# Nanobody mutations against an Oxynema phage tail assembly protein

Target, a phage tail assembly protein from Oxynema: MLDREIEFTLPKGVIDASGRLHRHGTMRPITGEDEIYVTRDRRVREEPAYATFVILSRAIVELGTLDRITPQQLEELFLADFIYLQEQFNELNQELVRFSELGEW

Starting nanobody, numbered sequentially along the chain: QVQLAESGGGLVQPGGSLRLSCSASGGISSILLVGWYRQAPGKQRELVASIEWLYPSLTNYADSVKGRFTISRDNVEKRVYLEMNNLKPEDTAVYYCNAELVISSYWGQGTQVTVSS

Computed backbone of the complex, before any changes:
């Protein structure tokens, strides 16, 4: 059985309501169920670019003490953390995108 | 300096096909969505098709082009394509490529598509 989760460490990290910094988390591969979830999201249907936030929120298993991160919380990330998460997502889900091509056209 | 460039436009007879291509020079990071828009004279620019960057199987199409146009991405060639089939005079417009990022967006200069006898 192949390991399906990866651990990650955010470059900057997020600060929770109590003021604590969280940088460590885990991410899982997405499934067909996740695709259905994303395509049914009302905001994604109105704003297709928002799909990235919804799908990442499905893939992140935990971040610090948070066992579920919302698309809205992902909107608040430092840009460096967001780019980092996109890279981790692509690598984990086996999209064949070389590092030099990730986030770059 | 980031620049998007469209190519593949031209004059074609009704029922014909064209393939538009969009490429970028310079580095673009944190892309969310790439789309094709069109603007006919005297009309507002409208979305034709879009493709989610992180999950390219998520595509959207305007109702007027569904079944006739296909957007796709080629990671090897680093291009986004719009395959346009069964073209109609109503498809005549300047077609623009757009890359939407977290904090900004970039537009190409546009390529003319003319569908006429």
């Amino acid at each position: 059985m192949l390991d399906r989760e990866i651990e990650f460490t955010l470059p900057k990290g997020v600060i929770d309501a109590s003021g604590r910094l969280h940088r460590h988390g885990t991410m899982r591969p997405i499934t067909g169920e996740d695709e259905i979830y994303v395509t049914r999201d009302r905001r994604v249907r109105e704003e297709p670019a928002y799909a990235t936030f919804v799908i990442l929120s499905r893939a992140i298993v935990e971040l610090g003490t948070l066992d579920r991160i919302t698309p809205q919380q992902l909107e608040e990330l430092f840009l460096a953390d967001f780019i980092y998460l996109q890279e981790q997502f692509n690598e984990l889900n086996q999209e064949l995108v070389r590092f030099s091509e990730l986030g770059e056209w | 300096q980031v620049q998007l460039a469209e190519s593949g436009g031209g004059l074609v007879q009704p029922g014909g096909s064209l393939r538009l291509s969009c490429s970028a020079s310079g580095g673009i990071s944190s892309i969310l969505l790439v789309g094709w828009y069109r603007q006919a004279p005297g009309k507002q620019r409208e979305l034709v098709a879009s493709i989610e960057w992180l999950y390219p199987s998520l595509t959207n199409y305007a109702d007027s082009v569904k079944g006739r146009f296909t957007i796709s991405r080629d990671n090897v060639e680093k291009r986004v394509y719009l395959e346009m089939n069964n073209l109609k005079p109503e498809d005549t417009a300047v077609y623009y490529c757009n890359a939407e990022l977290v904090i900004s967006s970039y537009w190409g200069q546009g390529t003319q598509v003319t569908v006429s006898s």

Every structure and outcome here is a computed prediction, and none rests on a binding measurement.

1. How does L54N+Y55W+S57N, in the binder's CDR2, compare with the starting design? Result: It is predicted to bind more weakly, so the starting design remains the current lead. There, binder L54 lies among target T52, L56, Q86 and F89, while binder Y55 and S57 hydrogen-bond to target E35. The candidate cannot be placed reliably. A polar asparagine may suit the largely nonpolar site of L54 poorly, but the three mutations cannot be judged separately.

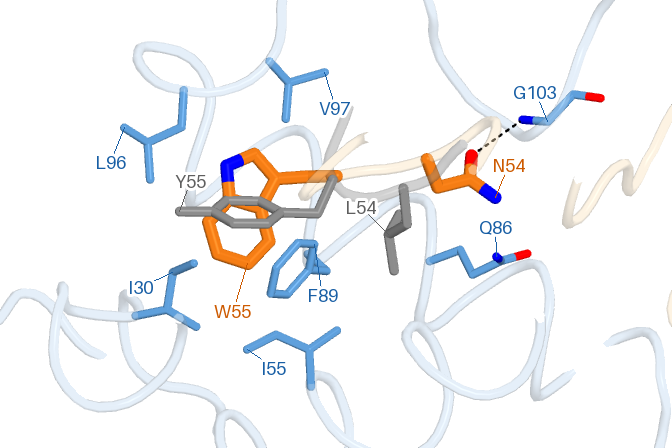
Y55W and L54N with target I30, I55, Q86 and F89, showing old side chains in gray, new ones in orange and target residues in blue. Throughout, dashed lines are the polar contacts of just the one model drawn; the text goes by what most predictions agree on, which may be fewer bonds.

2. What does W53R do in CDR2? Result: The modelled interaction gets weaker, and the mutation is dropped. Binder W53 rests against target W105 in the current lead, whereas the arginine version has no dependable pose. Trading a broad aromatic ring for a flexible, charged chain plausibly costs nonpolar contact.

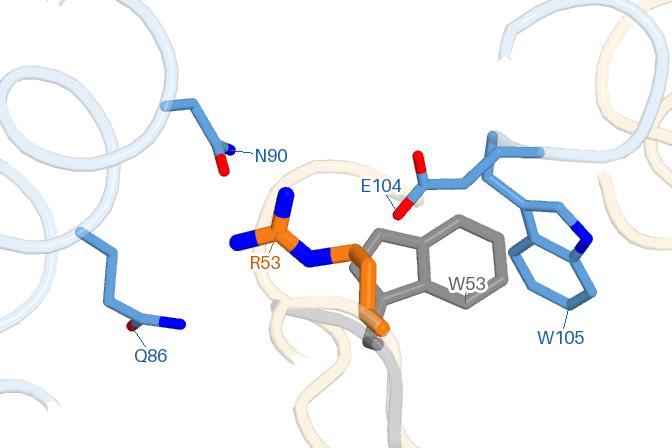
W53R with target Q86, N90, E104 and W105.

3. How does Y55L, also in CDR2, fare? Result: This candidate is predicted to bind more tightly and becomes the current lead. The tyrosine contacts target I30 and E35 and hydrogen-bonds to E35. Leucine gives up that bond and I30, stays against E35, and reaches target V38 and I55, while binder E52 gains contact with target P48. A branched aliphatic side chain seems to fit these helical residues well enough to outweigh the lost bond.

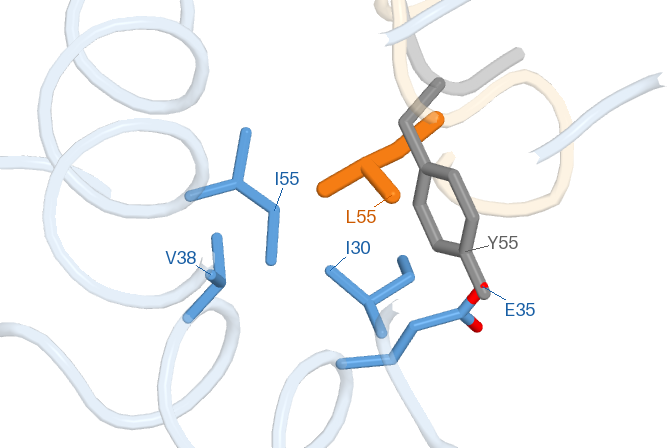
Y55L among target I30, E35, V38 and I55.

4. What follows from I31S in CDR1? Result: Predicted affinity is about the same, and the current lead keeps I31. The backbone hydrogen bond from this position to target Q86 fades to a glancing contact. Meanwhile, the backbones of binder S29 and S30 gain bonds to target N90 and Q86, respectively, and binder I103 meets target L79, which may offset the loss.

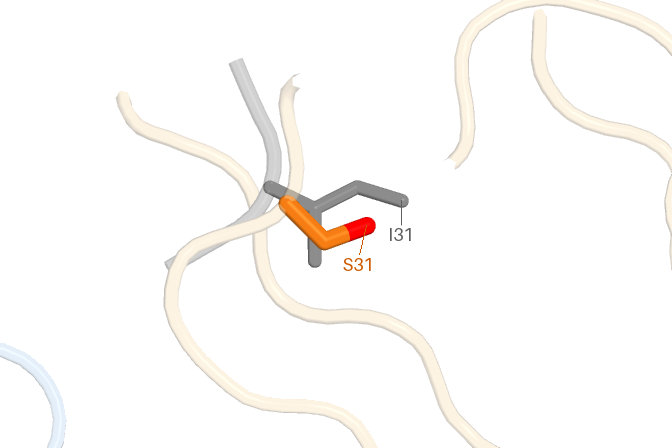
I31S, with no target residue near enough to be drawn.

5. How does S30N+L32Y+L54F, spanning CDR1 and CDR2, compare? Result: It is expected to reduce affinity greatly and is set aside. In the current lead, binder S30 touches target I83, binder L32 lies against target A49, T52, F53 and F82, and binder L54 sits by target L56 and F89. All three replacements are larger, so crowding is possible, but no trustworthy pose is available to show it.

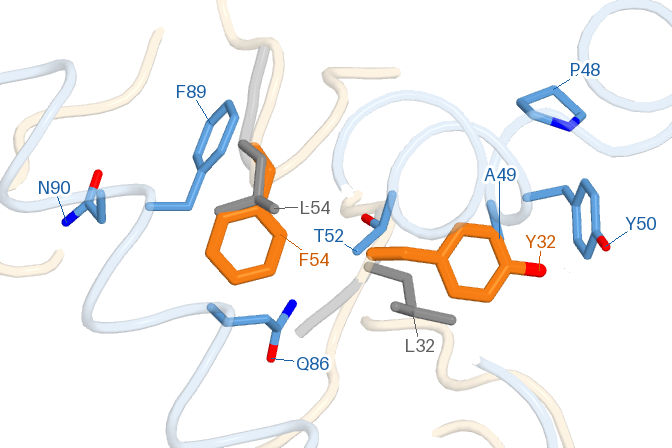
L54F and L32Y overlaid on the earlier design's pose, with target A49, T52, Q86 and F89.

6. What is the effect of S30G in CDR1? Result: The modelled interaction gets stronger, and G30 joins L55 in the current lead. Serine rests against target I83, whereas glycine only grazes I83 and Q86. Neighbouring binder S29 gains a hydrogen bond to target E104. Since glycine has no side chain to contribute, the benefit may come from backbone freedom that lets the loop settle differently.

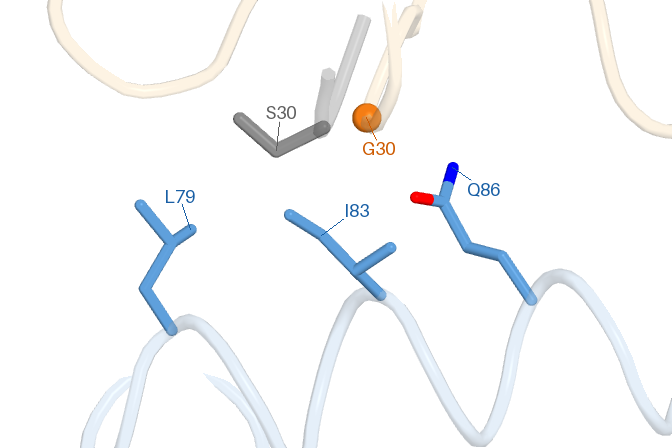
S30G near target L79, I83 and Q86.

7. What happens with I28V+V34M+W53L, across CDR1 and CDR2? Result: The candidate is predicted to bind far worse, and the current lead stands. All three original residues engage target W105, I28 through a bond between backbones and the others through packing. None of the replacements holds a consistent target contact, and binder framework residues L4 and C22 also lose W105. Binder S29 switches its hydrogen bond from target E104 to E87. Disruption of the cluster around W105 is a plausible cause.

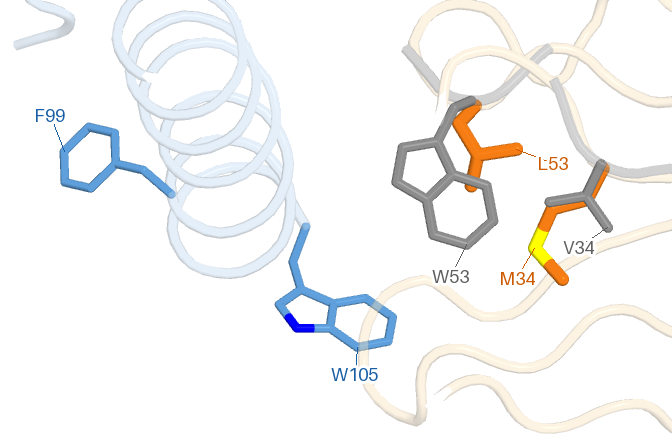
W53L and V34M with target F99 and W105.

8. How does E52H+W53Y+V102P, in CDR2 and CDR3, perform? Result: It is expected to enhance affinity, and all three mutations enter the current lead. Binder E52 touches target P48 and A51, while H52 lies against target A51 and T52 and hydrogen-bonds to both the side chain and backbone of T52. Binder Y53 trades target W105 for faint contact with Q86 and N90, and binder P102 keeps target F82 but not L79. The binder's G30 backbone gains a bond to target Q86, although binder S29, L32 and L58 lose target E104, F53 and T39, respectively. The new hydrogen bonds may explain the gain, but no single mutation can be credited.

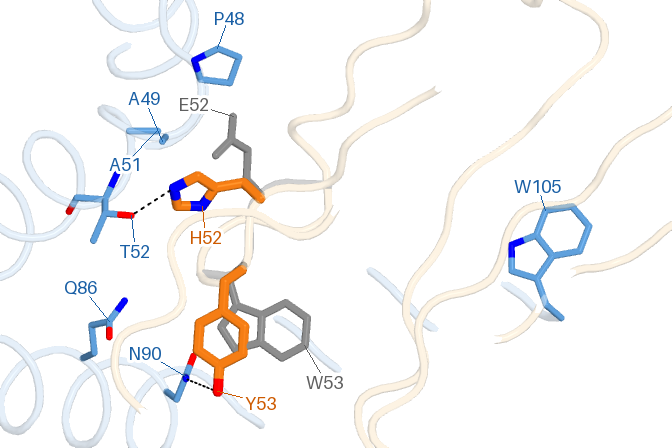
E52H and W53Y with target P48, A51, T52, Q86, N90 and W105.

9. What does G30S+L32K+L55M do in CDR1 and CDR2? Result: The modelled interaction gets much weaker, so none of it is kept. The binder shifts, and its residue 30 exchanges the backbone bond to target Q86 for contact with target I83, which binder S29 loses. Binder K32 no longer reaches target F82, and binder M55 misses target I55. Reversing the favourable glycine mutation and putting a charge by a nonpolar patch may both contribute.

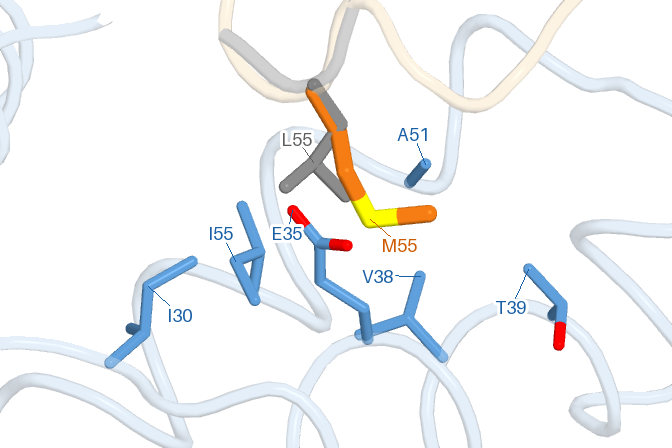
L55M with target E35, V38, T39 and I55.

10. How does L33F+Y53V+L55Y, in the same two loops, fare? Result: Far weaker binding is predicted, and the current lead is unchanged. Binder L33 normally covers target P48 and A49, Y53 makes only light contact, and binder L55 meets target E35, V38 and I55. The candidate's placement is too uncertain to read new contacts. Restoring Y55 undoes an earlier gain, though the other mutations may add to the cost.

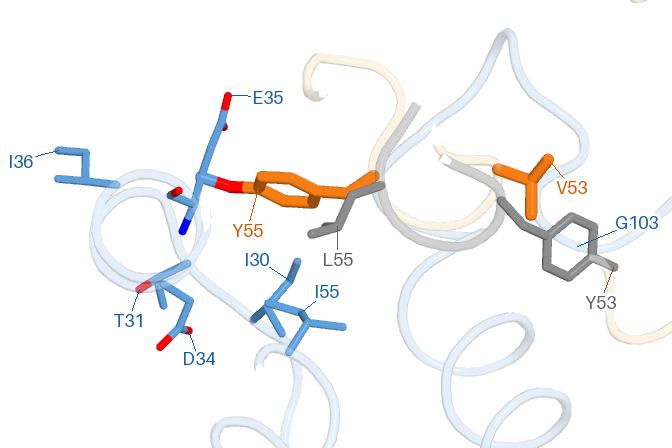
L55Y and Y53V with target I30, D34, E35 and I55.

11. What comes of L32F alone, in CDR1? Result: It is predicted to bind worse, so L32 stays. Phenylalanine keeps the leucine's contacts with target A49, T52 and F82 and adds target F53, while binder L54 gains target I55. These added contacts do not explain the decline. The binder also moves, which suggests that the ring fits only at some cost to the overall arrangement.

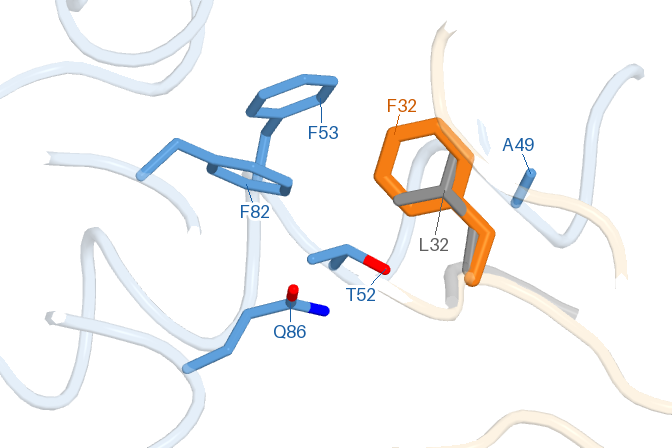
L32F among target A49, T52, F53, F82 and Q86.

12. How does G30S+L33A+H52L, across CDR1 and CDR2, compare? Result: This candidate is expected to reduce affinity sharply and is not adopted. Binder L52 cannot make the histidine's hydrogen bonds to target T52 and only brushes target P48, A49 and A51. Binder A33 loses target P48, and binder S30 again lacks the bond to target Q86. The pose changes, and new contacts with target T39, A49 and L79 apparently fail to repay those losses.

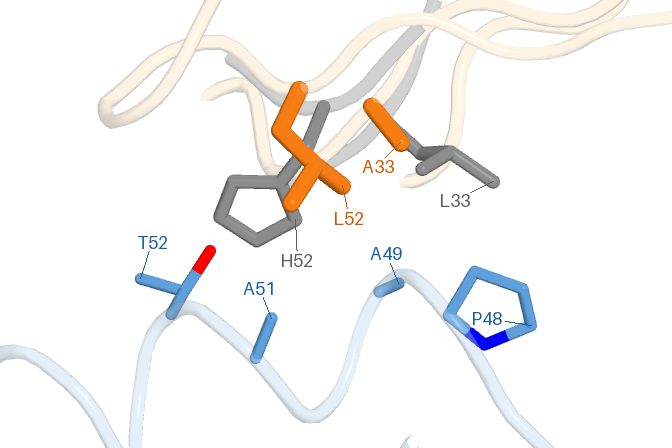
H52L and L33A beside target P48, A49, A51 and T52.

13. What is the effect of S29T+S57M+L58V, also in CDR1 and CDR2? Result: The modelled interaction gets far weaker, leaving the current lead in place. Binder T29 touches target I83 much as serine does, and binder residue 58 remains peripheral. Binder M57 lies against target E35 without the serine's hydrogen bond. Binder L54 also loses target L56, and binder L55 loses E35. Removing a hydroxyl partner from that carboxylate may unsettle CDR2, although S57M is not tested alone.

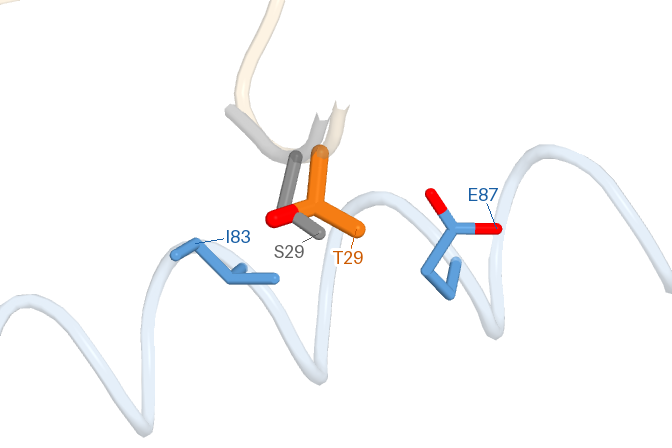
S29T near target I83 and E87.

14. What happens with H52L+L54F+P56G, all in CDR2? Result: It is predicted to bind much more weakly and is discarded. In the current lead, binder H52 bonds to target T52, binder L54 sits against target L56 and F89, and binder P56 touches target V97. No reliable pose emerges for the candidate, so lost hydrogen bonds, added bulk and a looser loop all remain possible causes.

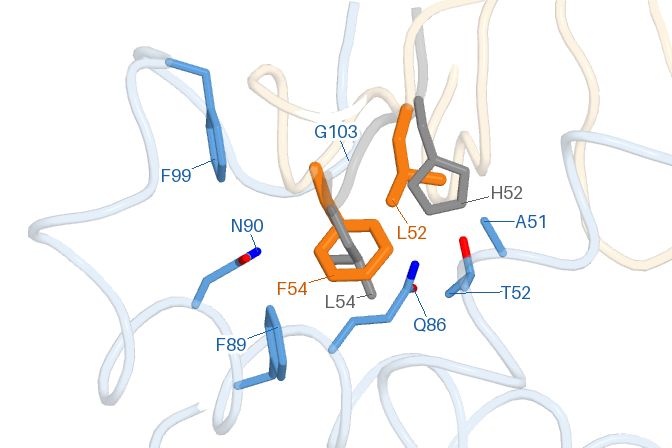
L54F and H52L with target A51, T52, Q86 and F89.

15. What does the charge reversal E100K do in CDR3? Result: The modelled interaction is essentially unchanged, and E100 is retained. The glutamate only skims target A49, whereas lysine forms a salt bridge with target E47. The new pairing brings no clear benefit, perhaps because the attraction only balances the cost of shedding water and fixing a flexible side chain.

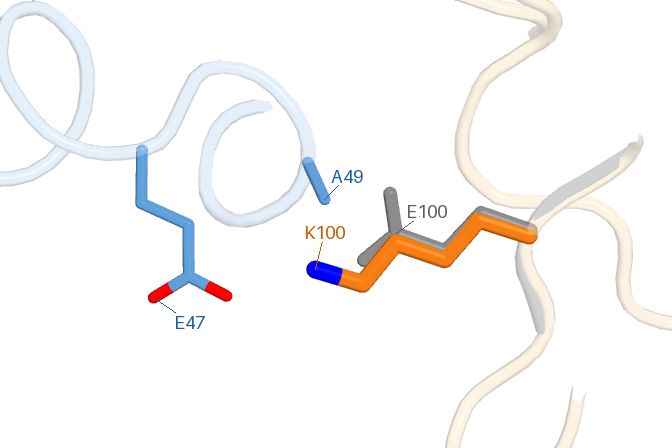
E100K with target E47 and A49.

16. How does S29N+G30D+L54K, in CDR1 and CDR2, perform? Result: A large drop in affinity is expected, and the current lead holds. Before mutation, binder S29 touches target I83 and the binder's G30 backbone bonds to target Q86. The candidate cannot be positioned with confidence. Lysine would bring a charge to the site beside target L56 and F89, and aspartate would remove the glycine's flexibility, either of which could be costly.

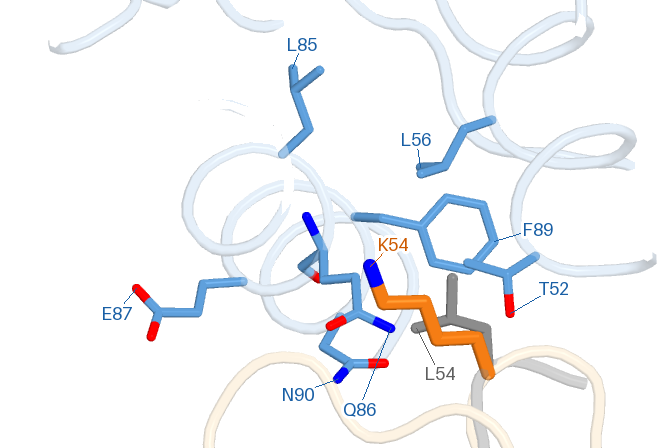
L54K overlaid on the earlier design's pose, with target T52, L56, Q86 and F89.

17. What follows from L54M alone, in CDR2? Result: It is predicted to bind about equally well, and the current lead keeps L54. Methionine meets the same target residues as leucine: T52, L56, Q86 and F89. The site appears to accept another nonpolar side chain of similar volume.

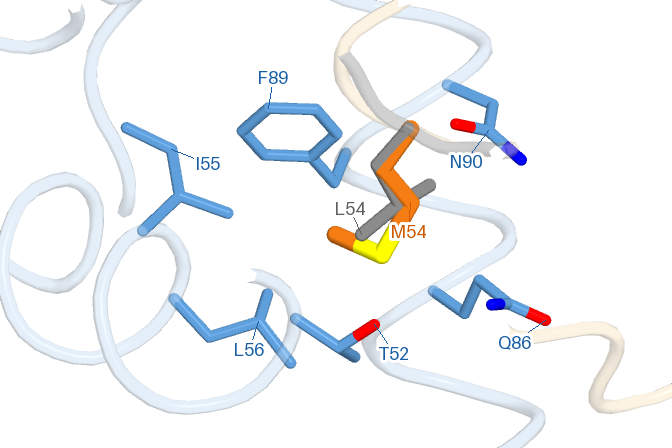
L54M among target T52, L56, Q86 and F89.

The best design overall is candidate 8, which carries S30G+E52H+W53Y+Y55L+V102P. It is predicted to bind far better than the starting nanobody, and its interface is modelled with confidence.

Final sequence: QVQLAESGGGLVQPGGSLRLSCSASGGISGILLVGWYRQAPGKQRELVASIHYLLPSLTNYADSVKGRFTISRDNVEKRVYLEMNNLKPEDTAVYYCNAELPISSYWGQGTQVTVSS

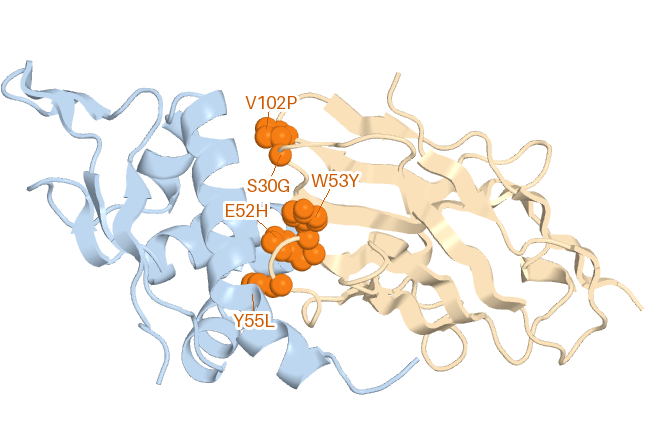
The whole final complex, with the target in pale blue, the binder in pale orange and side chains that differ from the start as orange spheres.

The predictions favour medium-sized, nonpolar side chains against this target's helices. Binder L32 and L33 together cover target P48, A49, T52 and F82. Binder L54 meets target T52, L56, Q86 and F89, and binder L55 meets target E35, V38 and I55. In single mutations, leucine is preferred to phenylalanine at binder position 32 and to tyrosine at 55, while methionine serves about as well at 54.

Around these leucines, the favoured design places hydrogen bonds from binder H52 to target T52, from binder S57 to target E35, and from the binder's G30 and I31 backbones to target Q86. Glycine is preferred to serine at binder position 30, and binder prolines 56 and 102 add contact with target V97 and F82, respectively. Support for H52, S57 and the prolines comes only from combined mutations. Binder position 53 seems to suit an aromatic ring, even where it makes little target contact.

The predictions argue against arginine at binder position 53 and, less directly, against charged, polar or bulky aromatic residues at 32 and 54 and the loss of hydrogen-bonding groups at 52 and 57. Extra contacts or a new salt bridge do not by themselves ensure tighter predicted binding.